The target is a YHYH domain-containing protein from Bacillales, possibly just one domain of it: MPVPGNWWEQPRVHTHGFAVPSTIEENHQHLVNGFTKPVNGSSYDRHTHFYNGLTSFEREHYHRYYGETGPAIPLADGSHYHGVSGRVYYNYTSPLPIVFGGVVYSNVERPRHDHKYEGRTGSPLGFYPPNY

The starting design is a minibinder of 93 residues: SMRRFMRIFYAGMDELEEASPKTFKRALRRMKRRLLRLLRRIGRRRLYNLVDRVFNRLLRILDKASDKEIEALFQPIMDNLMAMADRVAARLQ

Computed backbone of the complex, before any changes:
Amino acid sequence: MPVPGNWWEQPRVHTHGFAVPSTIEENHQHLVNGFTKPVNGSSYDRHTHFYNGLTSFEREHYHRYYGETGPAIPLADGSHYHGVSGRVYYNYTSPLPIVFGGVVYSNVERPRHDHKYEGRTGSPLGFYPPNY
Amino acid sequence: SMRRFMRIFYAGMDELEEASPKTFKRALRRMKRRLLRLLRRIGRRRLYNLVDRVFNRLLRILDKASDKEIEALFQPIMDNLMAMADRVAARLQ
């Protein structure tokens, strides 16, 4: 099979979006919404992506999350997705007011808690080799 | 390199999430040492210096902090570490 004339011009790097609701804890939930870090990979090489972010702001707080996706899972149309799962780490409030780097951090004490999430990414954004 | 950096970084973040105020500085120093060892081994001098400066600034702030102040600094320190890792990962990719 001949190599396409412009194969070297196509970027081989892609990301995925995700928007996964967390478990309900303390009568609320957050949205784990963001994009993975980019990866050079195909639907069939079982690659993973790293990701991190902050959840949606609910009840005057947010949680921190980070992780590595599951391996690429191919779909019939030649695209793929990844599993995302983990914990959003407990929200942190301090009994002391604090300013750090120009940011004012809350001094309102809240019960320490976390949430879990489990879901999948959307389709690849950017370029990926669909089939070899 | 980027993948190894991020795996070391996330393992360090997990240690920090479970640390007490009394163990937080030690966990932060361990994380610094492991990341710097990698960056030295792969010859990324600018990134080495960036990571070294960020950790040293954070450690100096903690040297003067009570246990209660360390609890208050937890969120901002974690935010700053994430921002640093995003910059480094982008440049290692």
């Amino acid at each position: 099979m001949p190599v396409p004339g412009n194969w070297w011009e196509q970027p081989r790097v892609h990301t995925h979006g995700f928007a996964v609701p967390s478990t309900i804890e303390e009568n609320h939930q957050h949205l784990v919404n963001g994009f993975t870090k980019p990866v050079n990979g195909s639907s069939y090489d079982r690659h993973t992506h790293f990701y991190n972010g902050l959840t949606s702001f609910e009840r005057e707080h947010y949680h921190r999350y980070y992780g590595e996706t599951g391996p690429a899972i191919p779909l019939a149309d030649g695209s793929h997705y990844h599993g995302v799962s983990g914990r959003v780490y407990y929200n942190y409030t301090s009994p002391l007011p604090i300013v750090f780097g120009g940011v004012v951090y809350s001094n309102v004490e809240r019960p320490r808690h976390d949430h879990k999430y489990e879901g999948r990414t959307g389709s690849p954004l950017g370029f990926y080799p669909p089939n070899y | 390199s980027m993948r190894r950096f991020m795996r070391i970084f996330y393992a360090g973040m997990d240690e920090l999430e479970e640390a007490s105020p009394k163990t937080f500085k030690r966990a932060l120093r361990r994380m610094k040492r492991r990341l710097l060892r990698l960056l030295r081994r792969i010859g990324r001098r600018r990134l080495y210096n960036l990571v070294d400066r960020v950790f040293n600034r954070l450690l100096r702030i903690l040297d003067k902090a009570s246990d209660k102040e360390i609890e208050a600094l937890f969120q901002p320190i974690m935010d700053n570490l994430m921002a640093m890792a995003d910059r480094v990962a982008a440049r290692l990719q």

The site is a stretch of strands and adjoining loops, rich in aromatic side chains. The binder's first helix lies across the target's Phe50, Tyr66 and Tyr89, while its fourth runs past the target's Tyr92, Ile98, Phe100 and Tyr105. All structures and binding verdicts here are computed predictions, and none is a measurement. Each mutant is made from the best binder so far, the incumbent, and compared with it.

What does leucine in place of Asn80, on the binder's fourth helix, do? By the model, the odds of binding are about the same. Leucine rests against the target's Phe100, which asparagine only grazes, but the binder's Ala72 loses touch with the target's Ile98. The starting design remains the incumbent.

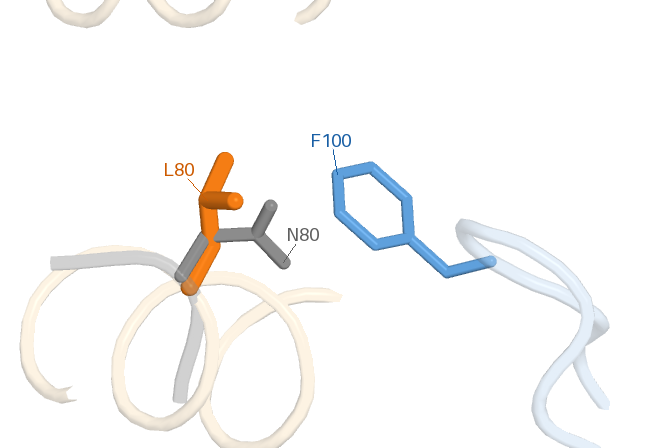
Leucine in place of Asn80 beside the target's Phe100, with the old side chain gray, the new one orange and target residues blue. In every panel, a dashed line is a polar contact in that particular model; a bond that most other predictions lack is treated as absent in the text.

How about aspartate in place of Glu71, on the same helix? The mutant is predicted to be about as likely to bind, and is not kept. Glutamate has no steady partner, and the shorter acid merely brushes the target's Thr93.

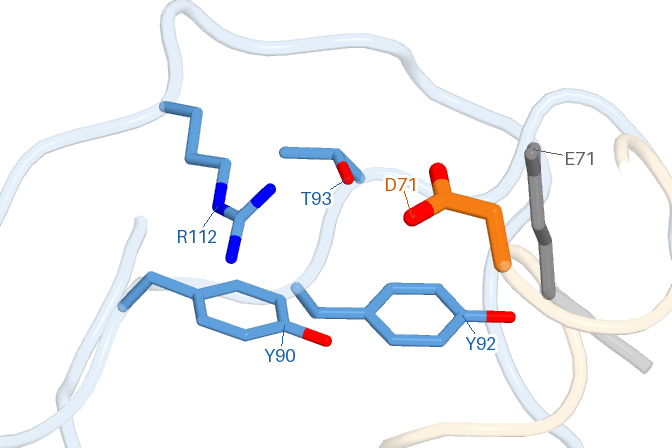
Aspartate in place of Glu71, with the target's Tyr90, Tyr92, Thr93 and Arg112.

What follows from tyrosine in place of Arg7, histidine in place of Ala72 and isoleucine in place of Pro76? Binding becomes less likely, by the model, which cannot place this mutant with confidence. In the incumbent, Arg7 forms a salt bridge with the target's Glu68, while Ala72 and Pro76 fit against the target's Ile98, Phe100 and Tyr105. A lost charge pair or crowding could be responsible, but the three substitutions cannot be separated.

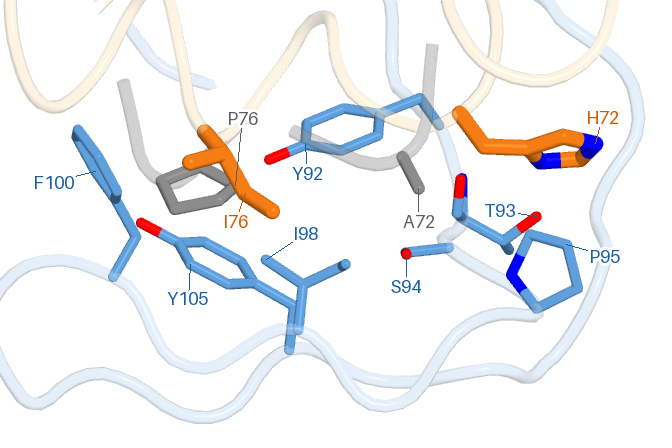
Histidine in place of Ala72 and isoleucine in place of Pro76, with target residues including Ile98, Phe100 and Tyr105.

Suppose aspartate in place of Glu71 returns, alongside aspartate in place of Gln75? The model finds this mutant more likely to bind, and it becomes the incumbent. Gln75 hydrogen-bonds to the target's Tyr62, whereas Asp75 forms a salt bridge with the target's Arg64 and still lies against its Tyr92 and Tyr105. Since Asp71 alone makes little difference, the new charge pair is the probable source of the gain.

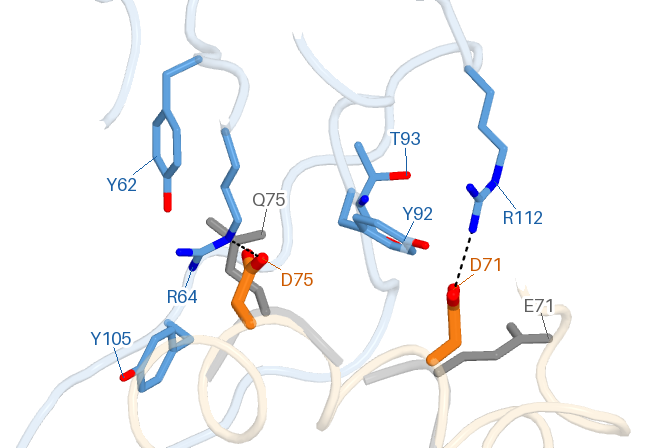
Aspartate in place of both Gln75 and Glu71, with target residues including Tyr62, Arg64, Tyr92 and Tyr105.

Does glutamine in place of Glu17, on the first helix, matter? Yes, the predicted chance of binding rises, and this is the new incumbent. The amide keeps the acid's hydrogen bond to the target's Tyr66 and its contact with the target's Tyr89, so these contacts do not explain the gain. A neutral group may simply be cheaper to shield from water between aromatic rings.

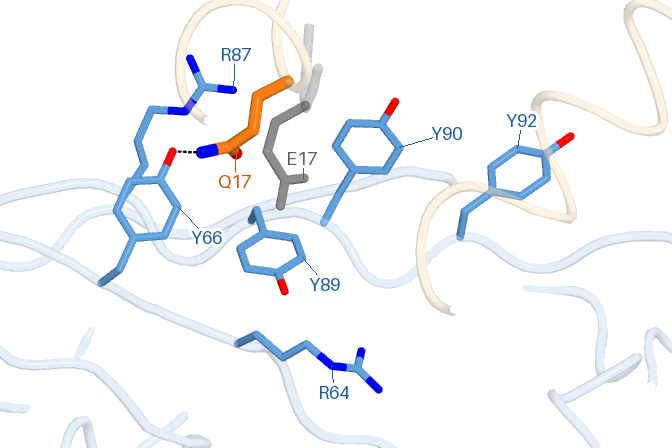
Glutamine in place of Glu17, with target residues including Tyr66 and Tyr89.

What comes of arginine in place of both Phe74 and Asn80? The model sees no real change in the likelihood of binding, so the incumbent stays. Position 74 gives up contact with the target's Tyr89 and brings a positive charge near the target's Arg112. Arg80 lies against the target's Phe100, as asparagine now does in the incumbent.

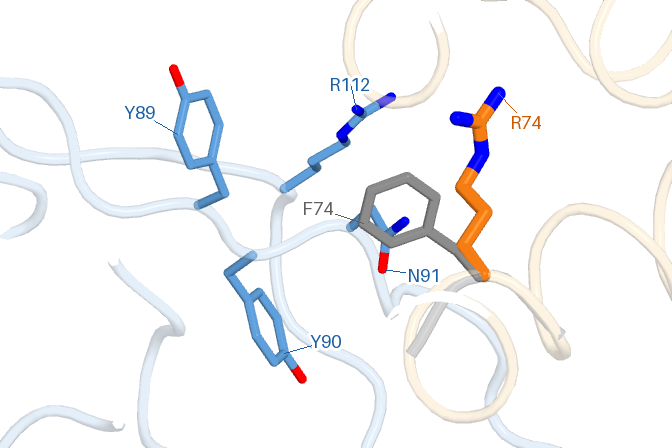
Arginine in place of Phe74, with the target's Tyr89, Tyr90, Asn91 and Arg112.

And valine in place of Ile77, on the fourth helix? Binding is about as likely as before, by the model, and the substitution is not carried forward. Neither side chain makes steady contact with the target, which may be why trimming one carbon passes unnoticed here.

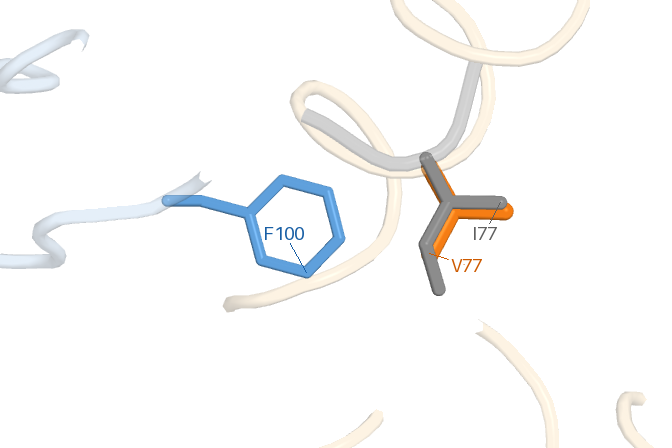
Valine in place of Ile77, with the target's Phe100.

How does the binder fare with tyrosine in place of Phe24, methionine in place of Ala72 and arginine in place of Phe74? It is more likely to bind, by the model, and all three substitutions enter the incumbent. Position 24, on the second helix, stays clear of the target. The long, flexible methionine reaches the target's Ser94 as well as its Ile98, and Arg74 leaves the target's Tyr89 for its Tyr92. The binder's Met78 also settles against the target's Arg64 and Tyr66. Fuller packing along the fourth helix is a plausible reason, though no one substitution can claim the credit.

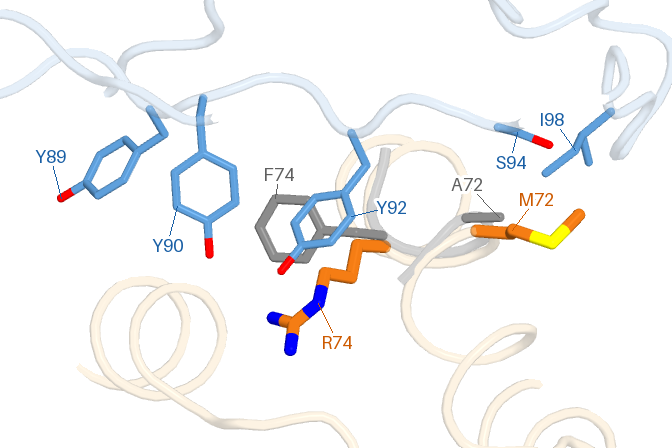
Methionine in place of Ala72 and arginine in place of Phe74, with the target's Tyr89, Tyr90, Tyr92, Ser94 and Ile98.

What about lysine in place of Gln93, at the binder's tail? The model rates this mutant less likely to bind, and it is dropped. Glutamine skims the target's Pro38 and lysine finds no lasting partner, a difference too faint to explain the result.

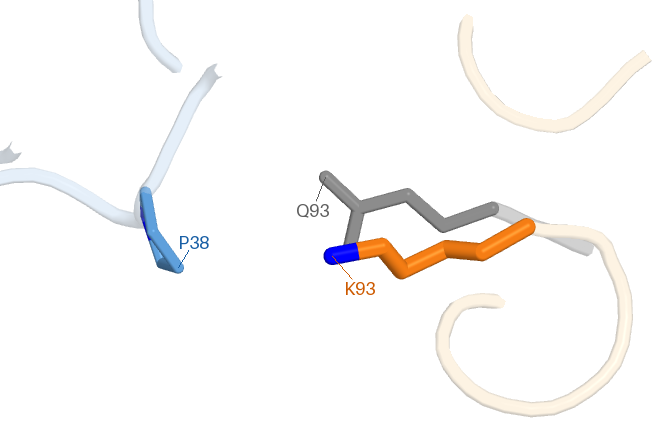
Lysine in place of Gln93, with the target's Pro38.

What happens with aspartate in place of Glu18, proline in place of Asp79 and phenylalanine in place of Asp86? Binding is predicted to be far less likely. Asp18 preserves the salt bridge to the target's Arg87. Pro79, however, forfeits a salt bridge to the target's Arg64 and a hydrogen bond to its Tyr105, and Phe86 trades a salt bridge with the target's Lys37 for contact with its Asn52. The lost acids are reasonable suspects, as is proline's tendency to disrupt a helix.

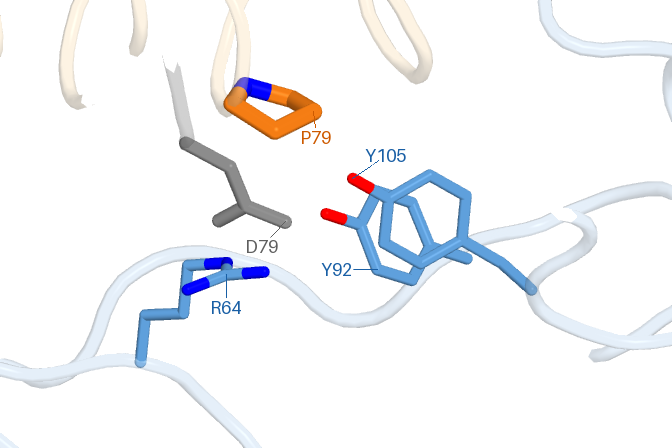
Proline in place of Asp79, with the target's Arg64, Tyr92 and Tyr105.

Where do methionine in place of Arg3, alanine in place of Tyr10 and serine in place of Glu18 lead, all on the first helix? They make binding far less likely, by the model, and no reliable bound arrangement emerges. In the incumbent, Arg3 bonds to the target's Thr48 and Glu68, and Glu18 pairs with the target's Arg87. Tyr10 covers the target's Phe50, Tyr66 and Gly67 and hydrogen-bonds to the backbone of its Tyr51. Removing so much at once probably unmoors the helix.

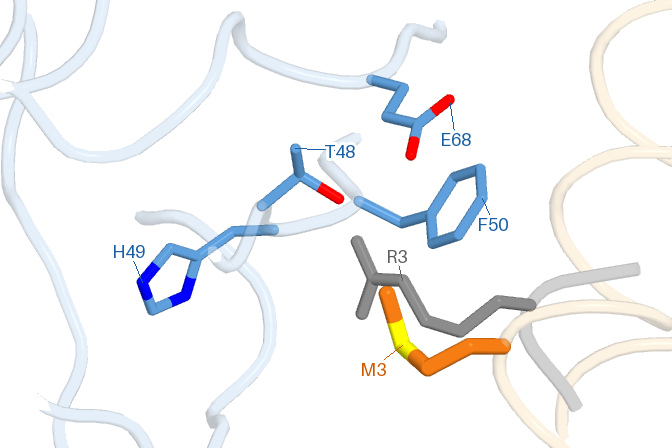
Methionine in place of Arg3, with the target's Thr48, His49, Phe50 and Glu68.

What of leucine in place of Met6, glutamine in place of Tyr10 and leucine in place of Met82? The modelled chance of binding falls sharply. Leu6 still meets the target's Phe50, and Leu82 keeps the target's Tyr66 while losing its Asn52. Of the tyrosine's partners, Gln10 retains only Tyr66, to which the binder's Met13 and Asp14 also lose backbone hydrogen bonds. The missing ring may matter most, though this mutant cannot show that.

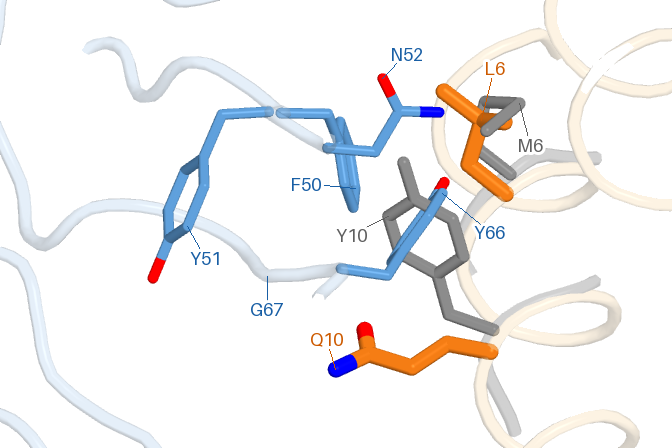
Glutamine in place of Tyr10 and leucine in place of Met6, with the target's Phe50, Tyr51, Asn52, Tyr66 and Gly67.

What if valine in place of Ile77 is combined with arginine in place of Asn80? By the model, the mutant is far less likely to bind. Val77 stays off the target, Arg80 still lies on the target's Phe100, and the binder's Met78 slips from the target's Tyr66. That hardly accounts for so large a drop. Both substitutions appear in neutral mutants of an earlier incumbent, so their effect seems to depend on what accompanies them.

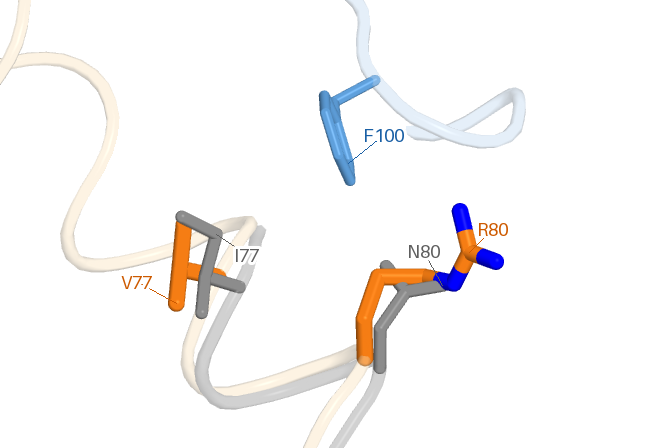
Arginine in place of Asn80 and valine in place of Ile77, with the target's Phe100.

What does arginine in place of Tyr10 do on its own? It leaves binding far less likely in the prediction. Arginine reaches the target's Tyr66 and Gly67 and hydrogen-bonds to the Tyr66 backbone, but it loses the target's Phe50 and Tyr51. The binder's Met13 and Asp14 again lose their backbone bonds to Tyr66. This single substitution shows that position 10 matters, probably because a flat ring tipped with a hydroxyl both fills the space and holds the helix in position.

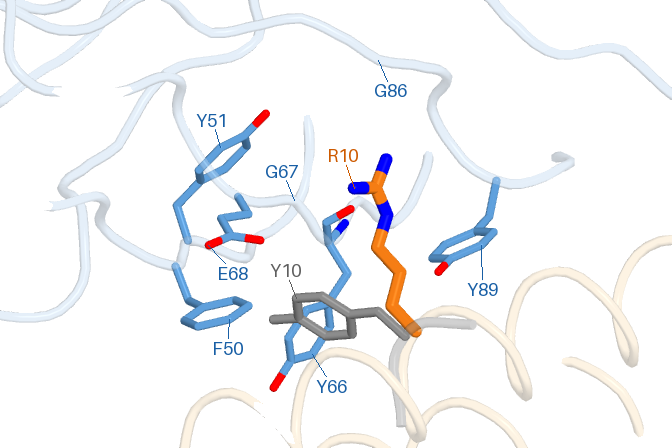
Arginine in place of Tyr10, with target residues including Phe50, Tyr51, Tyr66 and Gly67.

How do methionine in place of Asp14, valine in place of Arg57 and leucine in place of Ile61 play out? The model judges binding much less likely. Asp14 hydrogen-bonds to the target's Tyr66 and Tyr89, whereas methionine keeps only Tyr89 as a partner. On the third helix, Val57 loses a glancing contact with the target's Phe100, and Leu61 maintains isoleucine's contact with that ring. The broken polar network is a likely cause, but it is not tested alone.

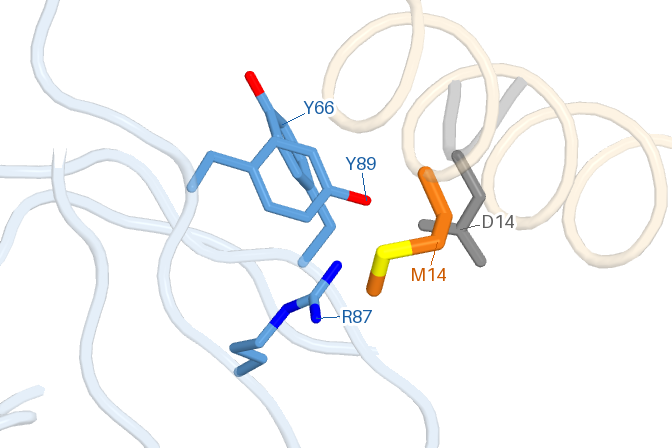
Methionine in place of Asp14, with the target's Tyr66, Arg87 and Tyr89.

Does tyrosine in place of Lys68, on the fourth helix, change anything? It lowers the predicted likelihood of binding. Both side chains lie against the target's Pro95, so the contacts offer no explanation. Aromatic rings often pair well with proline, yet here the lysine is preferred.

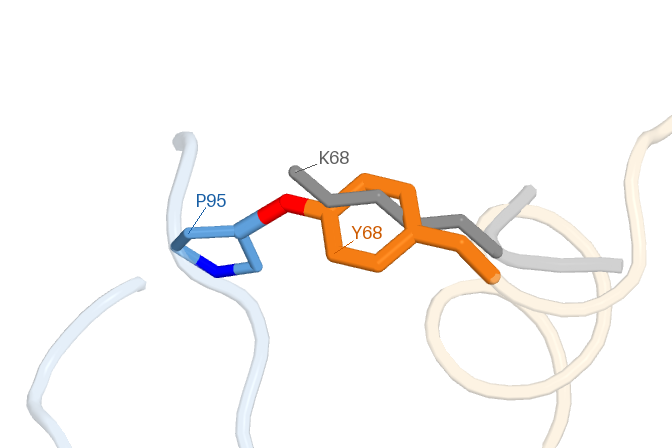
Tyrosine in place of Lys68, with the target's Pro95.

And arginine in place of Gln93? This mutant is about as likely to bind as the incumbent, by the model, and does not replace it. Like lysine, arginine gives up the light touch on the target's Pro38. Neither that loss nor positive charge alone, then, seems to explain the lysine result.

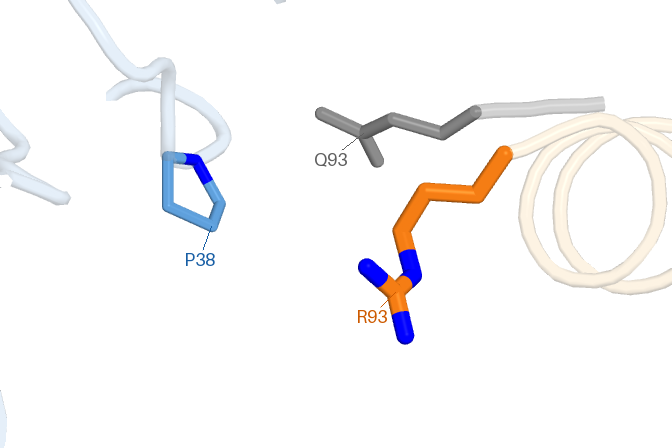
Arginine in place of Gln93, with the target's Pro38.

What is the effect of alanine in place of Asp71? The model considers binding less likely. In this incumbent, Asp71 sits against the target's Tyr92. Alanine loses that contact, and the binder's Met78 parts from the target's Tyr66. A residue that makes little difference at first appears to have acquired a role as its neighbors change.

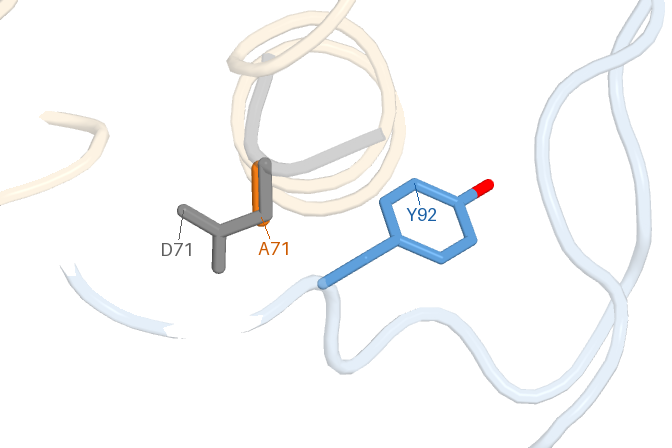
Alanine in place of Asp71, with the target's Tyr92.

What results from methionine in place of Asp71 with phenylalanine in place of Asp79? Binding is far less likely, by the model. Met71 fails to hold the target's Tyr92, and Phe79 touches the target's Val103 at the expense of the bonds to its Arg64 and Tyr105. The binder's Met72 also lifts away from the target's Ser94 and Ile98. Hydrophobic bulk seems a poor exchange for these acids, though the blame cannot be divided.

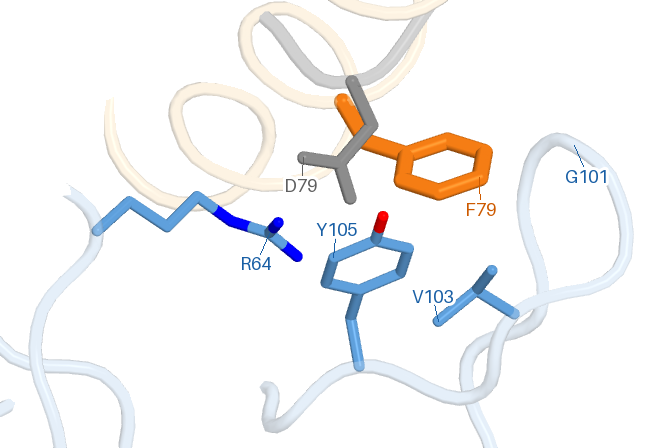
Phenylalanine in place of Asp79, with the target's Arg64, Gly101, Val103 and Tyr105.

The best design overall therefore carries Gln17, Tyr24, Asp71, Met72, Arg74 and Asp75. By the model it is far more likely to bind than the starting design, and its interface is predicted with confidence.

Its sequence is: SMRRFMRIFYAGMDELQEASPKTYKRALRRMKRRLLRLLRRIGRRRLYNLVDRVFNRLLRILDKASDKEIDMLRDPIMDNLMAMADRVAARLQ

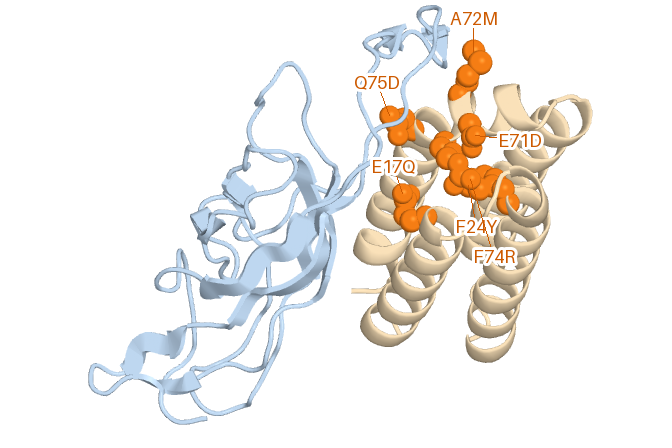
The whole final complex, with the target pale blue, the binder pale orange and the side chains that differ from the start as orange spheres.

The predictions favor a binder that grips this target with two helices. On the first, they favor tyrosine at position 10, spanning the target's Phe50 and Tyr66, and neutral glutamine at 17 beside the target's Tyr89. The binder's Asp14 adds hydrogen bonds to those target tyrosines, while its Arg3 and Arg7 pair with the target's Glu68 and its Glu18 with the target's Arg87, although these four are changed only in combinations.

On the fourth helix, the predictions favor aspartates at 75 and 79 facing the target's Arg64, aspartate at 71 against its Tyr92, and lysine over tyrosine at 68. Asp86 supplies a partner for the target's Lys37. Nonpolar side chains, including the binder's Ile61, Met72, Leu73 and Pro76, cover the target's patch around Ile98 and Phe100.

The predictions argue against replacing the binder's Tyr10, trading paired charges for hydrophobic groups, putting proline at 79 or ending the chain in lysine. They also caution against assuming that substitutions tolerated in one design will be tolerated together in another.